# Reading a nanobody interface on a DUF4911 domain-containing protein

The target is a DUF4911 domain-containing protein from the Bacillota.

Target sequence: MSKDSNKTLYRGEAEILLSVEMSYVAPLKAFLEAEEGLFFMRVNETDKHVRLLIPREEETRARRFLRDLQKIIPFKIVSVNKSIPLN

Starting nanobody sequence: QVQLQESGGGLVQAGGSLRLSCAASGRTSKNDFDGWFRQAPGKEREFVATVIWAASMLVYADFVKGRFTLSRDNAKNMVYLQMNSLKPEDTAVYYCGAFRPSGGNSHGPLRHYWGQGTQVTVSS

Folding the sequences together gives this model.
Amino acid sequence: MSKDSNKTLYRGEAEILLSVEMSYVAPLKAFLEAEEGLFFMRVNETDKHVRLLIPREEETRARRFLRDLQKIIPFKIVSVNKSIPLN
Amino acid sequence: QVQLQESGGGLVQAGGSLRLSCAASGRTSKNDFDGWFRQAPGKEREFVATVIWAASMLVYADFVKGRFTLSRDNAKNMVYLQMNSLKPEDTAVYYCGAFRPSGGNSHGPLRHYWGQGTQVTVSS
Repeated sequence: MSKDSNKTLYRGEAEILLSVEMSYVAPLKAFLEAEEGLFFMRVNETDKHVRLLIPREEETRARRFLRDLQKIIPFKIVSVNKSIPLN
Repeated sequence: QVQLQESGGGLVQAGGSLRLSCAASGRTSKNDFDGWFRQAPGKEREFVATVIWAASMLVYADFVKGRFTLSRDNAKNMVYLQMNSLKPEDTAVYYCGAFRPSGGNSHGPLRHYWGQGTQVTVSS
């Protein structure tokens, strides 16, 4: 999978932070990866947090997917950052 | 419309085994999730096991890994859950579920289907 989605003008356009119990990280990750090209995911550390970066133009679709997925996998949306400054 | 039919539930002693079966009709399966969920009285439905359409992706909840084995028969559109080393805390209604996330531009209804469930009771 490539993350060469620079066709839009920004990186990390929307950031969504999820809180999820460790026992559900693997299934959560699998469901998110099945949506090829929508989520760039960092699950490097252990605070029960999953950081998602989503292209700005895909944000509405991504949030709807997460709301539907919450009906299957128990997680919480901790924060949503819609206008991430470019660096 | 997806129709789901579970079978294989029942009463079993702790340490015993059961094999649950789920027959599905009407699924398109390539982008759908098929799997097993369970619900004990007074609790929310919880994930047990799923197969992701890629066939190489079997996912288990941590509490059942090693004791339960998910398999499927694509030719018959069947999903199975072999449950070994059953414990009283595995007592629940087990549901076969199909879930199709609303990816893309769809504003249609969330399509998730459940069977009627099959009772698994594990006596101590």

Every structure and every binding outcome described here is computed from modeled complexes of the two proteins; none has been measured.

## 1. A55K/L110F

What happens if Ala55 in CDR2 becomes a long, positively charged lysine while Leu110 in CDR3 becomes an aromatic phenylalanine?

Predicted binding is improved, and both mutations enter the working design. The starting nanobody has no dependable modeled placement, so its old contacts cannot be listed. In the new model, Lys55 lies against the target's Glu36 and forms a salt bridge with it, while Phe110 rests on the target's Phe65, Asp68 and Ile72. Opposite charges at one site and added aromatic surface at the other plausibly help, but the pair does not show which matters more.

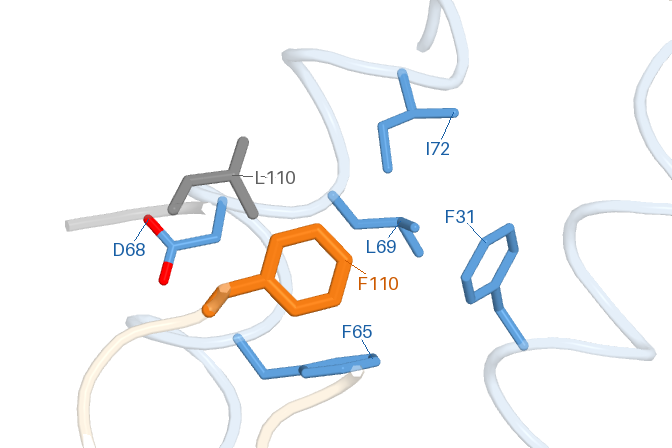
Close-up of L110F, the old binder laid onto the new pose, with the old side chain gray, the new one orange and target residues Phe31, Phe65, Asp68, Leu69 and Ile72 blue. Only one of the repeated predictions is pictured each time, with dashes for its possible hydrogen bonds; some don't hold up in repeat predictions, and the text doesn't count them.

## 2. F33L/I52D

Phe33 sits in CDR1 and Ile52 in CDR2. Can the first become a smaller, non-aromatic leucine while the second becomes a negatively charged aspartate?

The double mutant is computed to be highly unfavorable, so the working design stays as it was. There, Phe33 contacts the target's Phe31 and Ile52 contacts its Ala30. With both mutations, the model no longer settles on a reliable arrangement. A charged group facing a hydrophobic surface is a likely part of the problem, though the loss of the aromatic ring at 33 could also contribute.

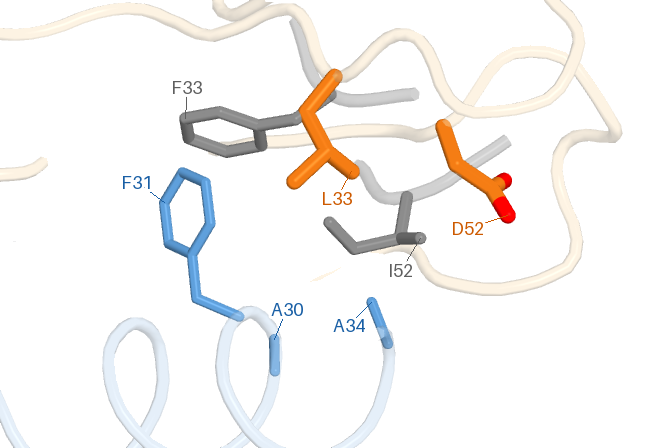
Close-up of F33L and I52D, the variant laid onto the earlier design's pose, with target residues Phe31, Ala30 and Ala34.

## 3. F99I

Phe99 is in CDR3. Is it enough to keep this position hydrophobic, using isoleucine in place of the aromatic ring?

No: this single mutation is predicted to weaken binding severely, and Phe99 is retained. In the working design its side chain touches the target's Phe31 and Ile72; the isoleucine variant yields no trustworthy pose. Since isoleucine is also hydrophobic, the inference is that the site needs the breadth of an aromatic ring, not just any greasy side chain.

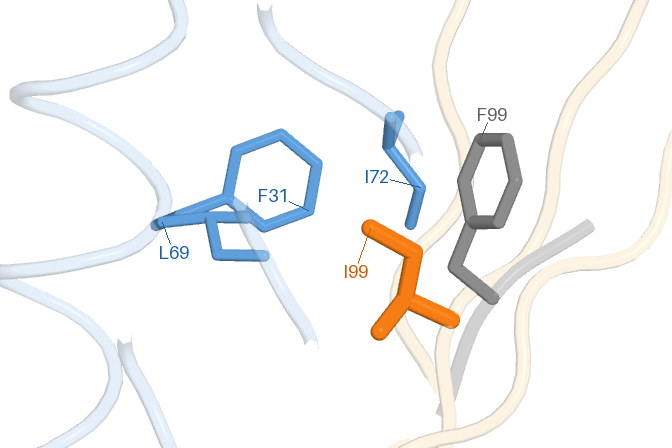
Close-up of F99I, with target residues Phe31, Leu69 and Ile72.

## 4. M57Y/V59F

Two CDR2 residues, Met57 and Val59, both become aromatic here, as tyrosine and phenylalanine. Does the extra ring surface pay off?

The pair underperforms the working design in silico, and neither mutation is kept. Before the change, Met57 meets the target's Ala30, and Val59 meets Ala26 and Pro27. Afterwards the modeled placement is too uncertain to assign contacts. Bulky rings may be hard to fit where the existing side chains already sit close to the target, but this pair cannot say which position is the more sensitive.

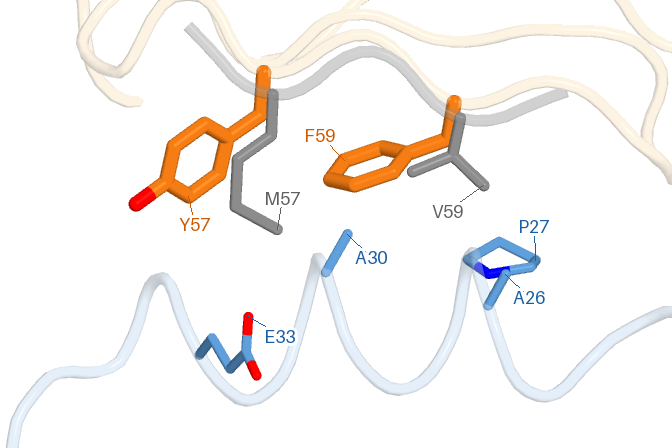
Close-up of V59F and M57Y, the variant laid onto the earlier design's pose, with target residues Ala26, Pro27, Ala30 and Glu33.

## 5. F33T/P101L

Now Phe33 in CDR1 is cut down to a small, polar threonine, and Pro101 in CDR3 is exchanged for leucine. What does the combination do?

It outperforms the working design in silico, so both mutations are carried forward. Thr33 still reaches the target's Phe31, as Phe33 did. The larger difference is at 101: the proline touches only Phe65, whereas the leucine covers Phe31, Phe65, Asp68 and Leu69. The binder's Val59 also gains contact with Ala30. Leucine's larger hydrophobic side chain is a reasonable explanation, although the two mutations are not tested apart.

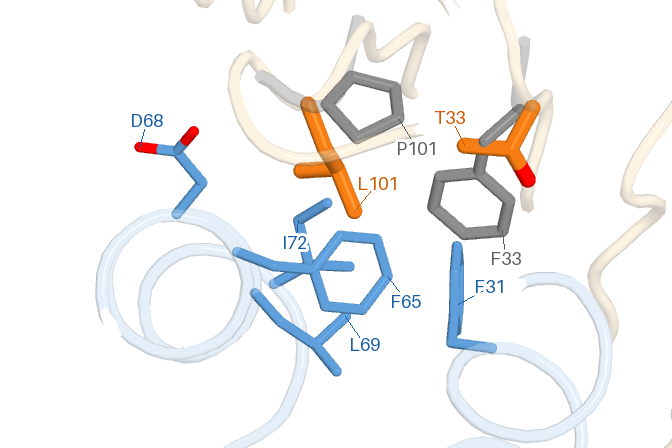
Close-up of P101L and F33T, the old binder laid onto the new pose, with target residues Phe31, Phe65, Asp68, Leu69 and Ile72.

## 6. N31S/S102Y

Asn31 in CDR1 becomes serine, and Ser102 in CDR3 becomes the much larger tyrosine. Does the interface tolerate this?

Predicted binding is essentially unchanged, and the working design keeps Asn31 and Ser102. Position 31 has no steady target contact with either residue. Ser102 lies against the target's Arg64 and hydrogen-bonds to Asp68 through both its backbone and its side chain. Tyr102 keeps a side-chain hydrogen bond to Asp68, moves its backbone bond to Glu35 and leans on Phe65 instead. Both residues carry a hydroxyl, which may be why the exchange is tolerated. Elsewhere, Phe99 and Phe110 gain contacts while Ile52 and Leu101 lose some.

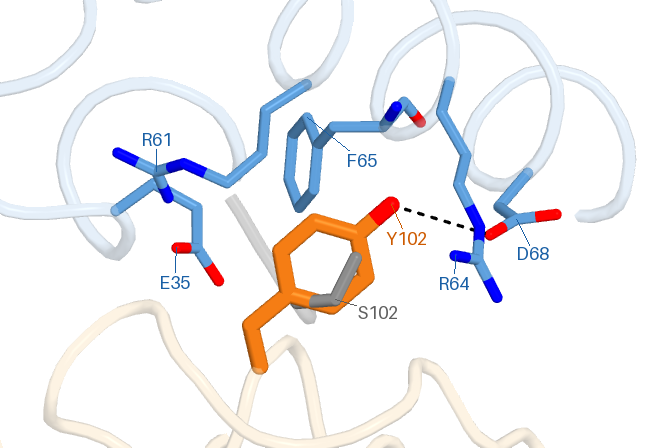
Close-up of S102Y, the old binder laid onto the new pose, with target residues Glu35, Arg61, Arg64, Phe65 and Asp68.

## 7. M57I/G104P

In CDR2, Met57 becomes the more compact, branched isoleucine; in CDR3, flexible Gly104 becomes rigid proline. Do these two changes matter?

Together they are predicted to be harmless but not helpful, so neither is adopted. Ile57 makes only a light approach to the target's Ala30, where Met57 had a firmer contact. Position 104 remains at the margin, brushing Glu35 and Arg61 with either residue. Val59 loses Ala30 and Ser102 loses Arg64, yet the prediction hardly moves; the contacts alone do not explain why.

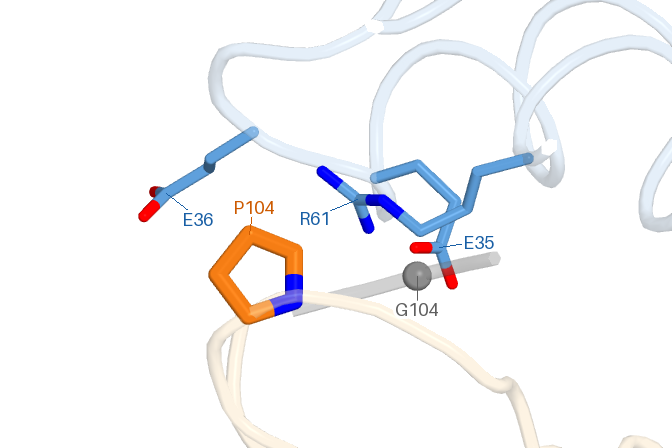
Close-up of G104P, the old binder laid onto the new pose, with target residues Glu35, Glu36 and Arg61.

## 8. V59T/F99N

Suppose two hydrophobic positions turn polar at once: Val59 in CDR2 becomes threonine and Phe99 in CDR3 becomes asparagine. How does the design respond?

Predicted binding is greatly reduced, and the working design is left alone. In it, Val59 touches the target's Pro27 and Ala30, while Phe99 touches Ile72. The variant has no dependable pose. Polar groups replacing hydrophobic contacts would be expected to cost binding, and F99I has already shown position 99 to be sensitive by itself. How much V59T adds to the damage remains unknown.

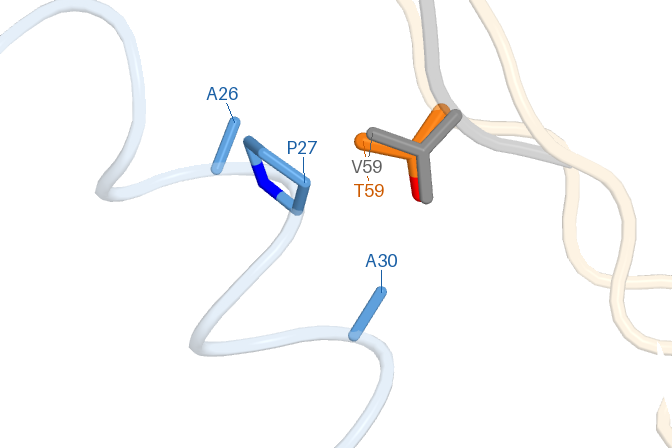
Close-up of V59T, with target residues Ala26, Pro27 and Ala30.

## 9. V59M/F110Y

Here Val59 becomes the longer, still hydrophobic methionine, and Phe110 in CDR3 gains a hydroxyl by becoming tyrosine. Are such conservative changes safe?

The pair is predicted to be strongly harmful, so Val59 and Phe110 remain. Val59 sits on the target's Pro27 and Ala30, and Phe110 on Asp68 and the carbon-rich side chain of Lys71. None of this is recovered in a reliable model of the variant. Methionine's extra length or tyrosine's added polar group could be at fault, and nothing here separates them.

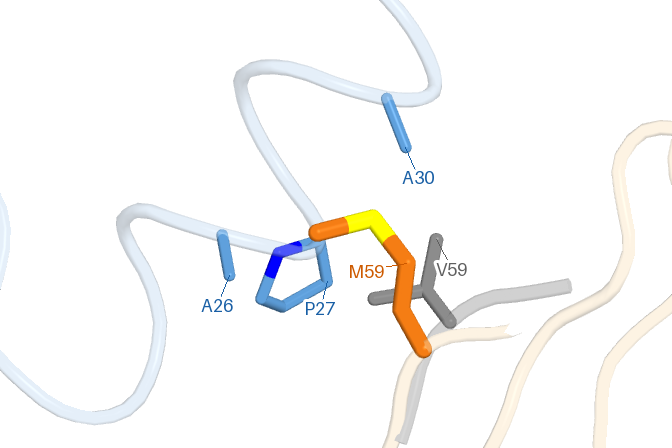
Close-up of V59M, with target residues Ala26, Pro27 and Ala30.

## 10. S102L/F110W

Two neighboring regions of CDR3 change together: Ser102 becomes hydrophobic leucine, and Phe110 becomes tryptophan, the largest aromatic residue. Is more hydrophobic surface better?

Not in this combination, which is computed to be far less favorable than the working design and is dropped. Ser102 normally contacts the target's Arg64 and makes backbone and side-chain hydrogen bonds to Asp68; Phe110 covers Asp68 and Lys71. The variant gives no confident arrangement. Leucine cannot make the side-chain hydrogen bond that serine and tyrosine both can, a plausible loss, but tryptophan's added bulk may matter as well.

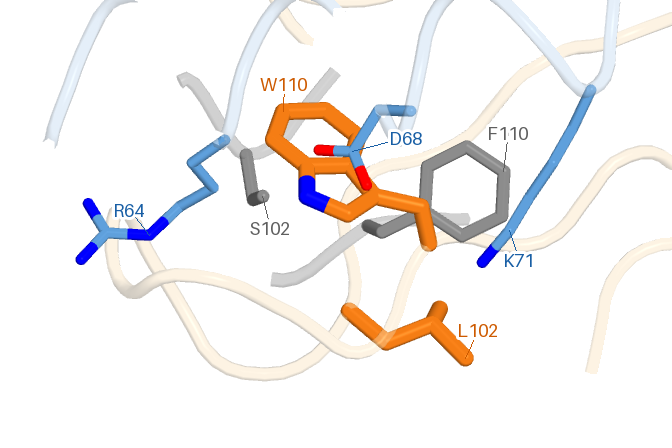
Close-up of F110W and S102L, the variant laid onto the earlier design's pose, with target residues Arg64, Asp68 and Lys71.

## 11. V59Y

What does tyrosine do at CDR2 position 59 when nothing else changes?

It is predicted to weaken binding, so valine stays. The whole modeled pose shifts. Tyr59 contacts the target's Ala26 and Ala30, whereas Val59 contacts Pro27 and Ala30. Binder residue Met57 loses Ala30, and Leu101 loses Asp68 and Leu69. The larger side chain probably forces the binder to resettle, giving up useful contacts some distance from the mutation.

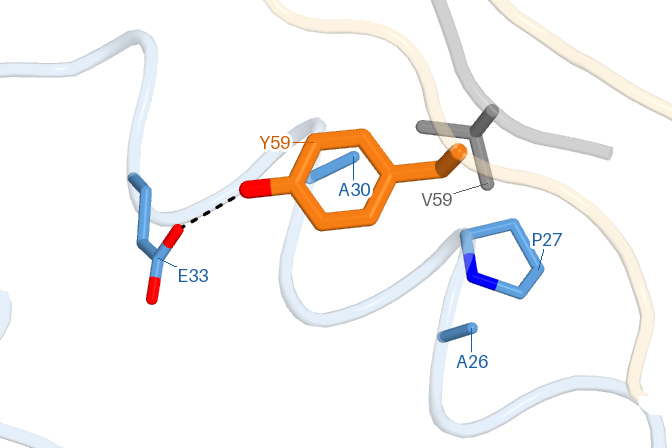
Close-up of V59Y, with target residues Ala26, Pro27, Ala30 and Glu33.

## 12. V59F

Would phenylalanine, which lacks tyrosine's hydroxyl, fare differently at position 59 when tested alone?

It also underperforms in silico and is not carried forward. Phe59 touches the target's Ala26 and Ala30, and again the pose shifts. Some contacts appear: Leu101 reaches Ala34, Phe110 reaches Ile72, and the backbone of Ser102 hydrogen-bonds to Glu35. Others vanish, namely Ile52 with Phe31, Lys55 with Ala34, and Met57 with Ala30. Because both aromatic residues do poorly alone, ring size is a better suspect than the hydroxyl.

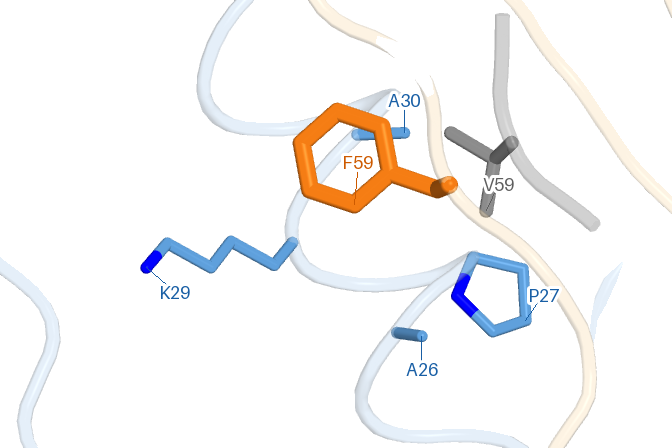
Close-up of V59F, with target residues Ala26, Pro27, Lys29 and Ala30.

## 13. N105A

Asn105 in CDR3 has a polar side chain. What is lost when alanine removes most of it?

Very little: predicted binding is about the same, and the working design keeps asparagine. Asn105 hydrogen-bonds to the target's Glu35 through its backbone, and Ala105 does likewise. Since the bond does not rely on the side chain, trimming that side chain should cost little. The binder's framework residue Phe47 also picks up contact with Ile73, without a clear predicted benefit.

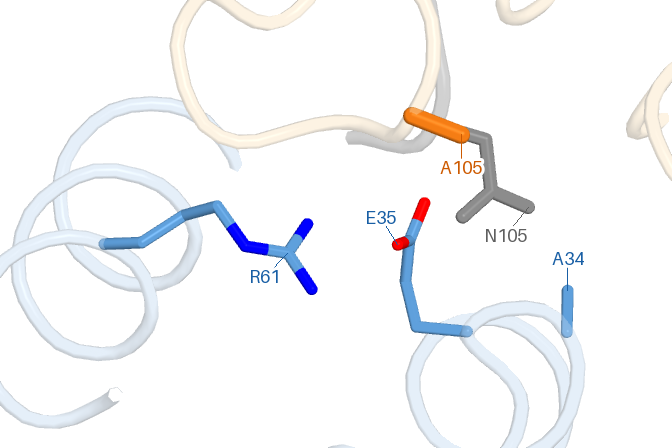
Close-up of N105A, with target residues Ala34, Glu35 and Arg61.

## 14. V59H/L101Y

Val59 in CDR2 becomes polar, ring-bearing histidine while Leu101 in CDR3 becomes tyrosine. Can the interface absorb both?

The prediction is a severe loss of binding, and both original residues stay. Val59 contacts the target's Pro27 and Ala30; Leu101 spans Phe31, Phe65, Asp68 and Leu69. The variant has no pose firm enough to show replacement contacts. Histidine is both larger and more polar than valine, which could disturb the CDR2 contact, but tyrosine at 101 may share the blame.

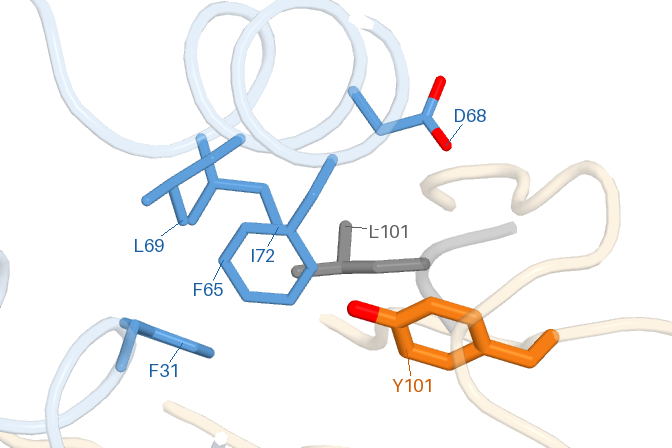
Close-up of L101Y, the variant laid onto the earlier design's pose, with target residues Phe31, Phe65, Asp68, Leu69 and Ile72.

## 15. I52Y/F99N

This time Ile52 in CDR2 becomes a large tyrosine, and Phe99 in CDR3 becomes polar asparagine. What is the effect?

The pair is computed to be strongly unfavorable and is discarded. In the working design, Ile52 touches the target's Ala30 and Phe31, and Phe99 touches Ile72; no reliable contacts survive in the variant's model. Losing the aromatic ring at 99 is a likely contributor, consistent with the failure of F99I alone in the predictions. Whether Tyr52 is harmful too cannot be decided from this pair.

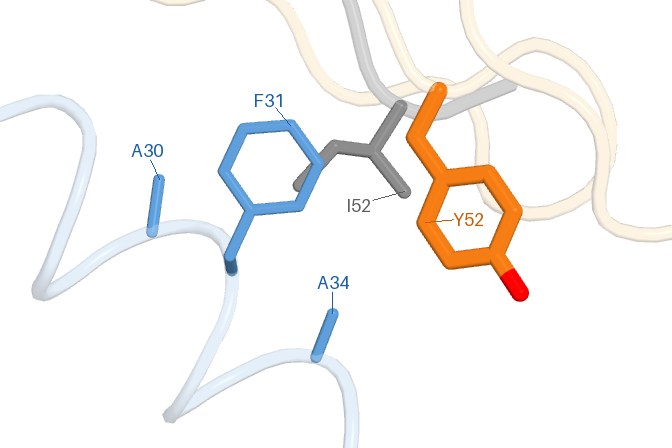
Close-up of I52Y, the variant laid onto the earlier design's pose, with target residues Ala30, Phe31 and Ala34.

## 16. P109E/H112E

Pro109 and His112, both in CDR3, lack steady target contacts. What if each becomes a negatively charged glutamate?

The double mutation is predicted to strengthen binding, and both glutamates join the working design. Glu109 still makes no steady contact, while Glu112 comes lightly within reach of the target's Lys71. Attraction between opposite charges may contribute, but the evidence is thin and the two mutations are not separated. Phe47 also gains Ile73, while Leu101 gives up Leu69.

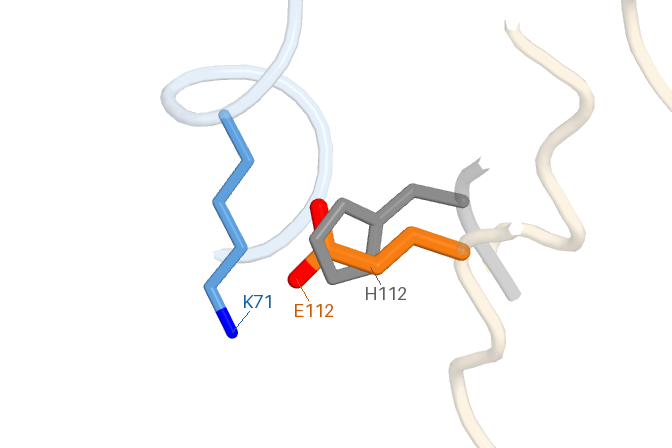
Close-up of H112E, with target residue Lys71.

## 17. V59I/G104P

Isoleucine is only slightly larger than valine. Does it work at position 59 when Gly104 in CDR3 also becomes proline?

Predicted binding is reduced, so Val59 and Gly104 remain. The contacts offer no obvious reason: Ile59 touches the same target residues as valine, Pro27 and Ala30, and Pro104 still brushes Glu35 and Arg61, losing only a faint approach to Phe65. The backbone of Phe47 even gains a hydrogen bond to Tyr24. G104P was harmless in silico beside M57I, which casts some suspicion on Ile59 without proving it.

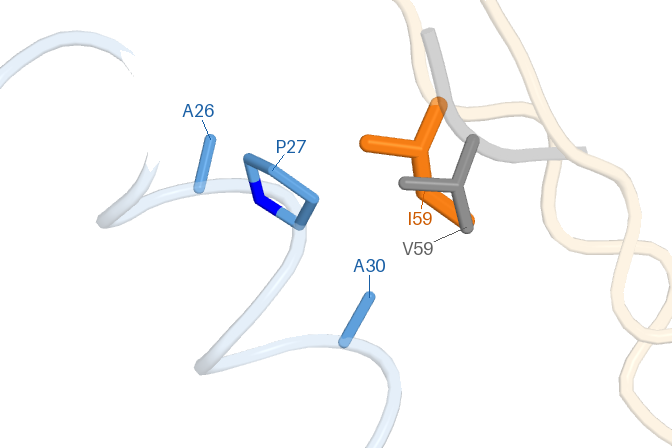
Close-up of V59I, with target residues Ala26, Pro27 and Ala30.

## 18. S29D

Ser29 lies in CDR1. Does giving it a negative charge, as aspartate, change anything?

Predicted binding is unchanged to any meaningful degree, and serine is retained. Neither residue has a steady contact with the target, so a muted response is unsurprising. Introducing charge is not automatically useful; here it has no evident partner.

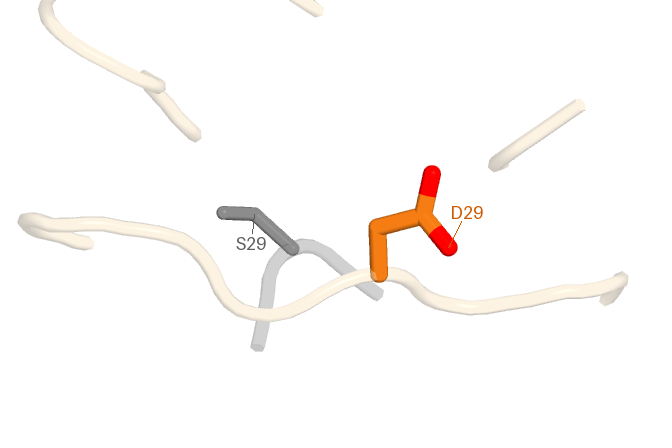
Close-up of S29D, where no target residue is close enough to be drawn.

## 19. T33Y

Position 33 in CDR1 currently holds threonine. What does a tyrosine offer there?

It is predicted to be helpful, and it replaces threonine in the working design. Thr33 touches the target's Phe31; Tyr33 touches both Phe31 and Ile72. Binder residues Phe47, Thr50 and Val59 also gain contact with Phe31, while Ile52 loses Ala30. The larger aromatic side chain plausibly builds a broader hydrophobic contact than threonine can.

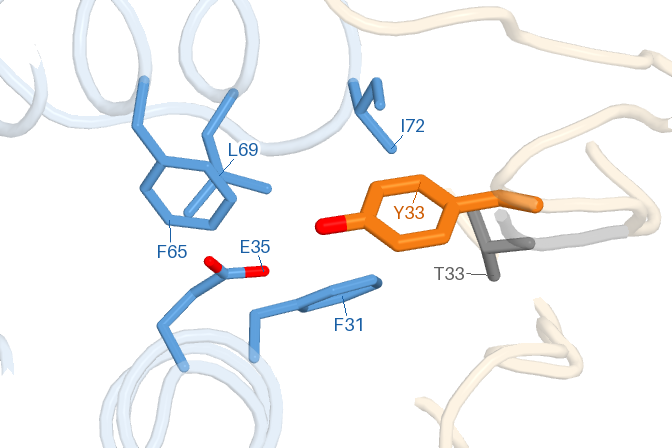
Close-up of T33Y, with target residues Phe31, Glu35, Phe65, Leu69 and Ile72.

## The overall best design

The last working design is the overall best. Relative to the start it carries F33Y, A55K, P101L, P109E, L110F and H112E, and its predicted binding is far better, with moderate confidence in the modeled interface.

Final nanobody sequence: QVQLQESGGGLVQAGGSLRLSCAASGRTSKNDYDGWFRQAPGKEREFVATVIWAKSMLVYADFVKGRFTLSRDNAKNMVYLQMNSLKPEDTAVYYCGAFRLSGGNSHGEFREYWGQGTQVTVSS

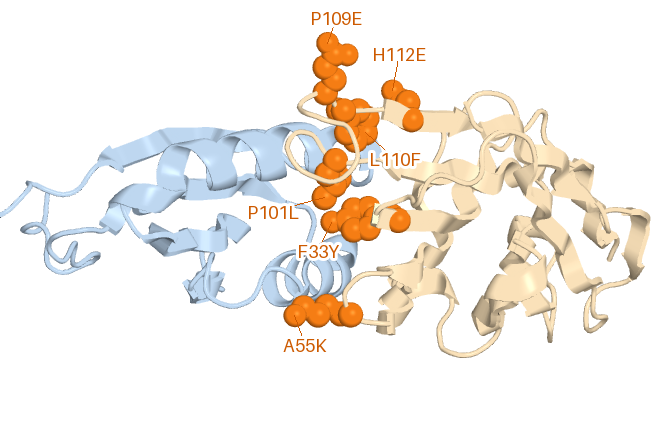
The whole final complex, with the target pale blue, the binder pale orange and the side chains that differ from the start shown as orange spheres.

## What this target wants from a binder

The predictions favor a hydrophobic core around the target's Phe31 and Ile72, framed by polar and charged contacts. Phe99 is the clearest requirement: even isoleucine fails there. At position 33, tyrosine improves on threonine, though it is never compared directly with the original phenylalanine. Leucine at 101 and phenylalanine at 110 suit their surroundings, but both arrived in pairs, and their replacements were also tested only in pairs.

Position 59 favors compact, hydrophobic valine. Tyrosine and phenylalanine each do worse alone; threonine, methionine, histidine and isoleucine appear only in losing pairs, so their individual costs are less certain. Ile52 also deserves caution, since aspartate and tyrosine both accompany large predicted losses there, again with partners.

At the edges, the predictions favor matching charge and polarity to the target: Lys55 opposite Glu36, and a hydroxyl-bearing residue at 102 near Asp68. Glutamates at 109 and 112 help as a pair, for reasons only partly visible. Position 105 contributes through its backbone, so its side chain seems free to vary. What to avoid is polarity within the hydrophobic core, extra bulk at 59, and the assumption that more contacts always mean better predicted binding.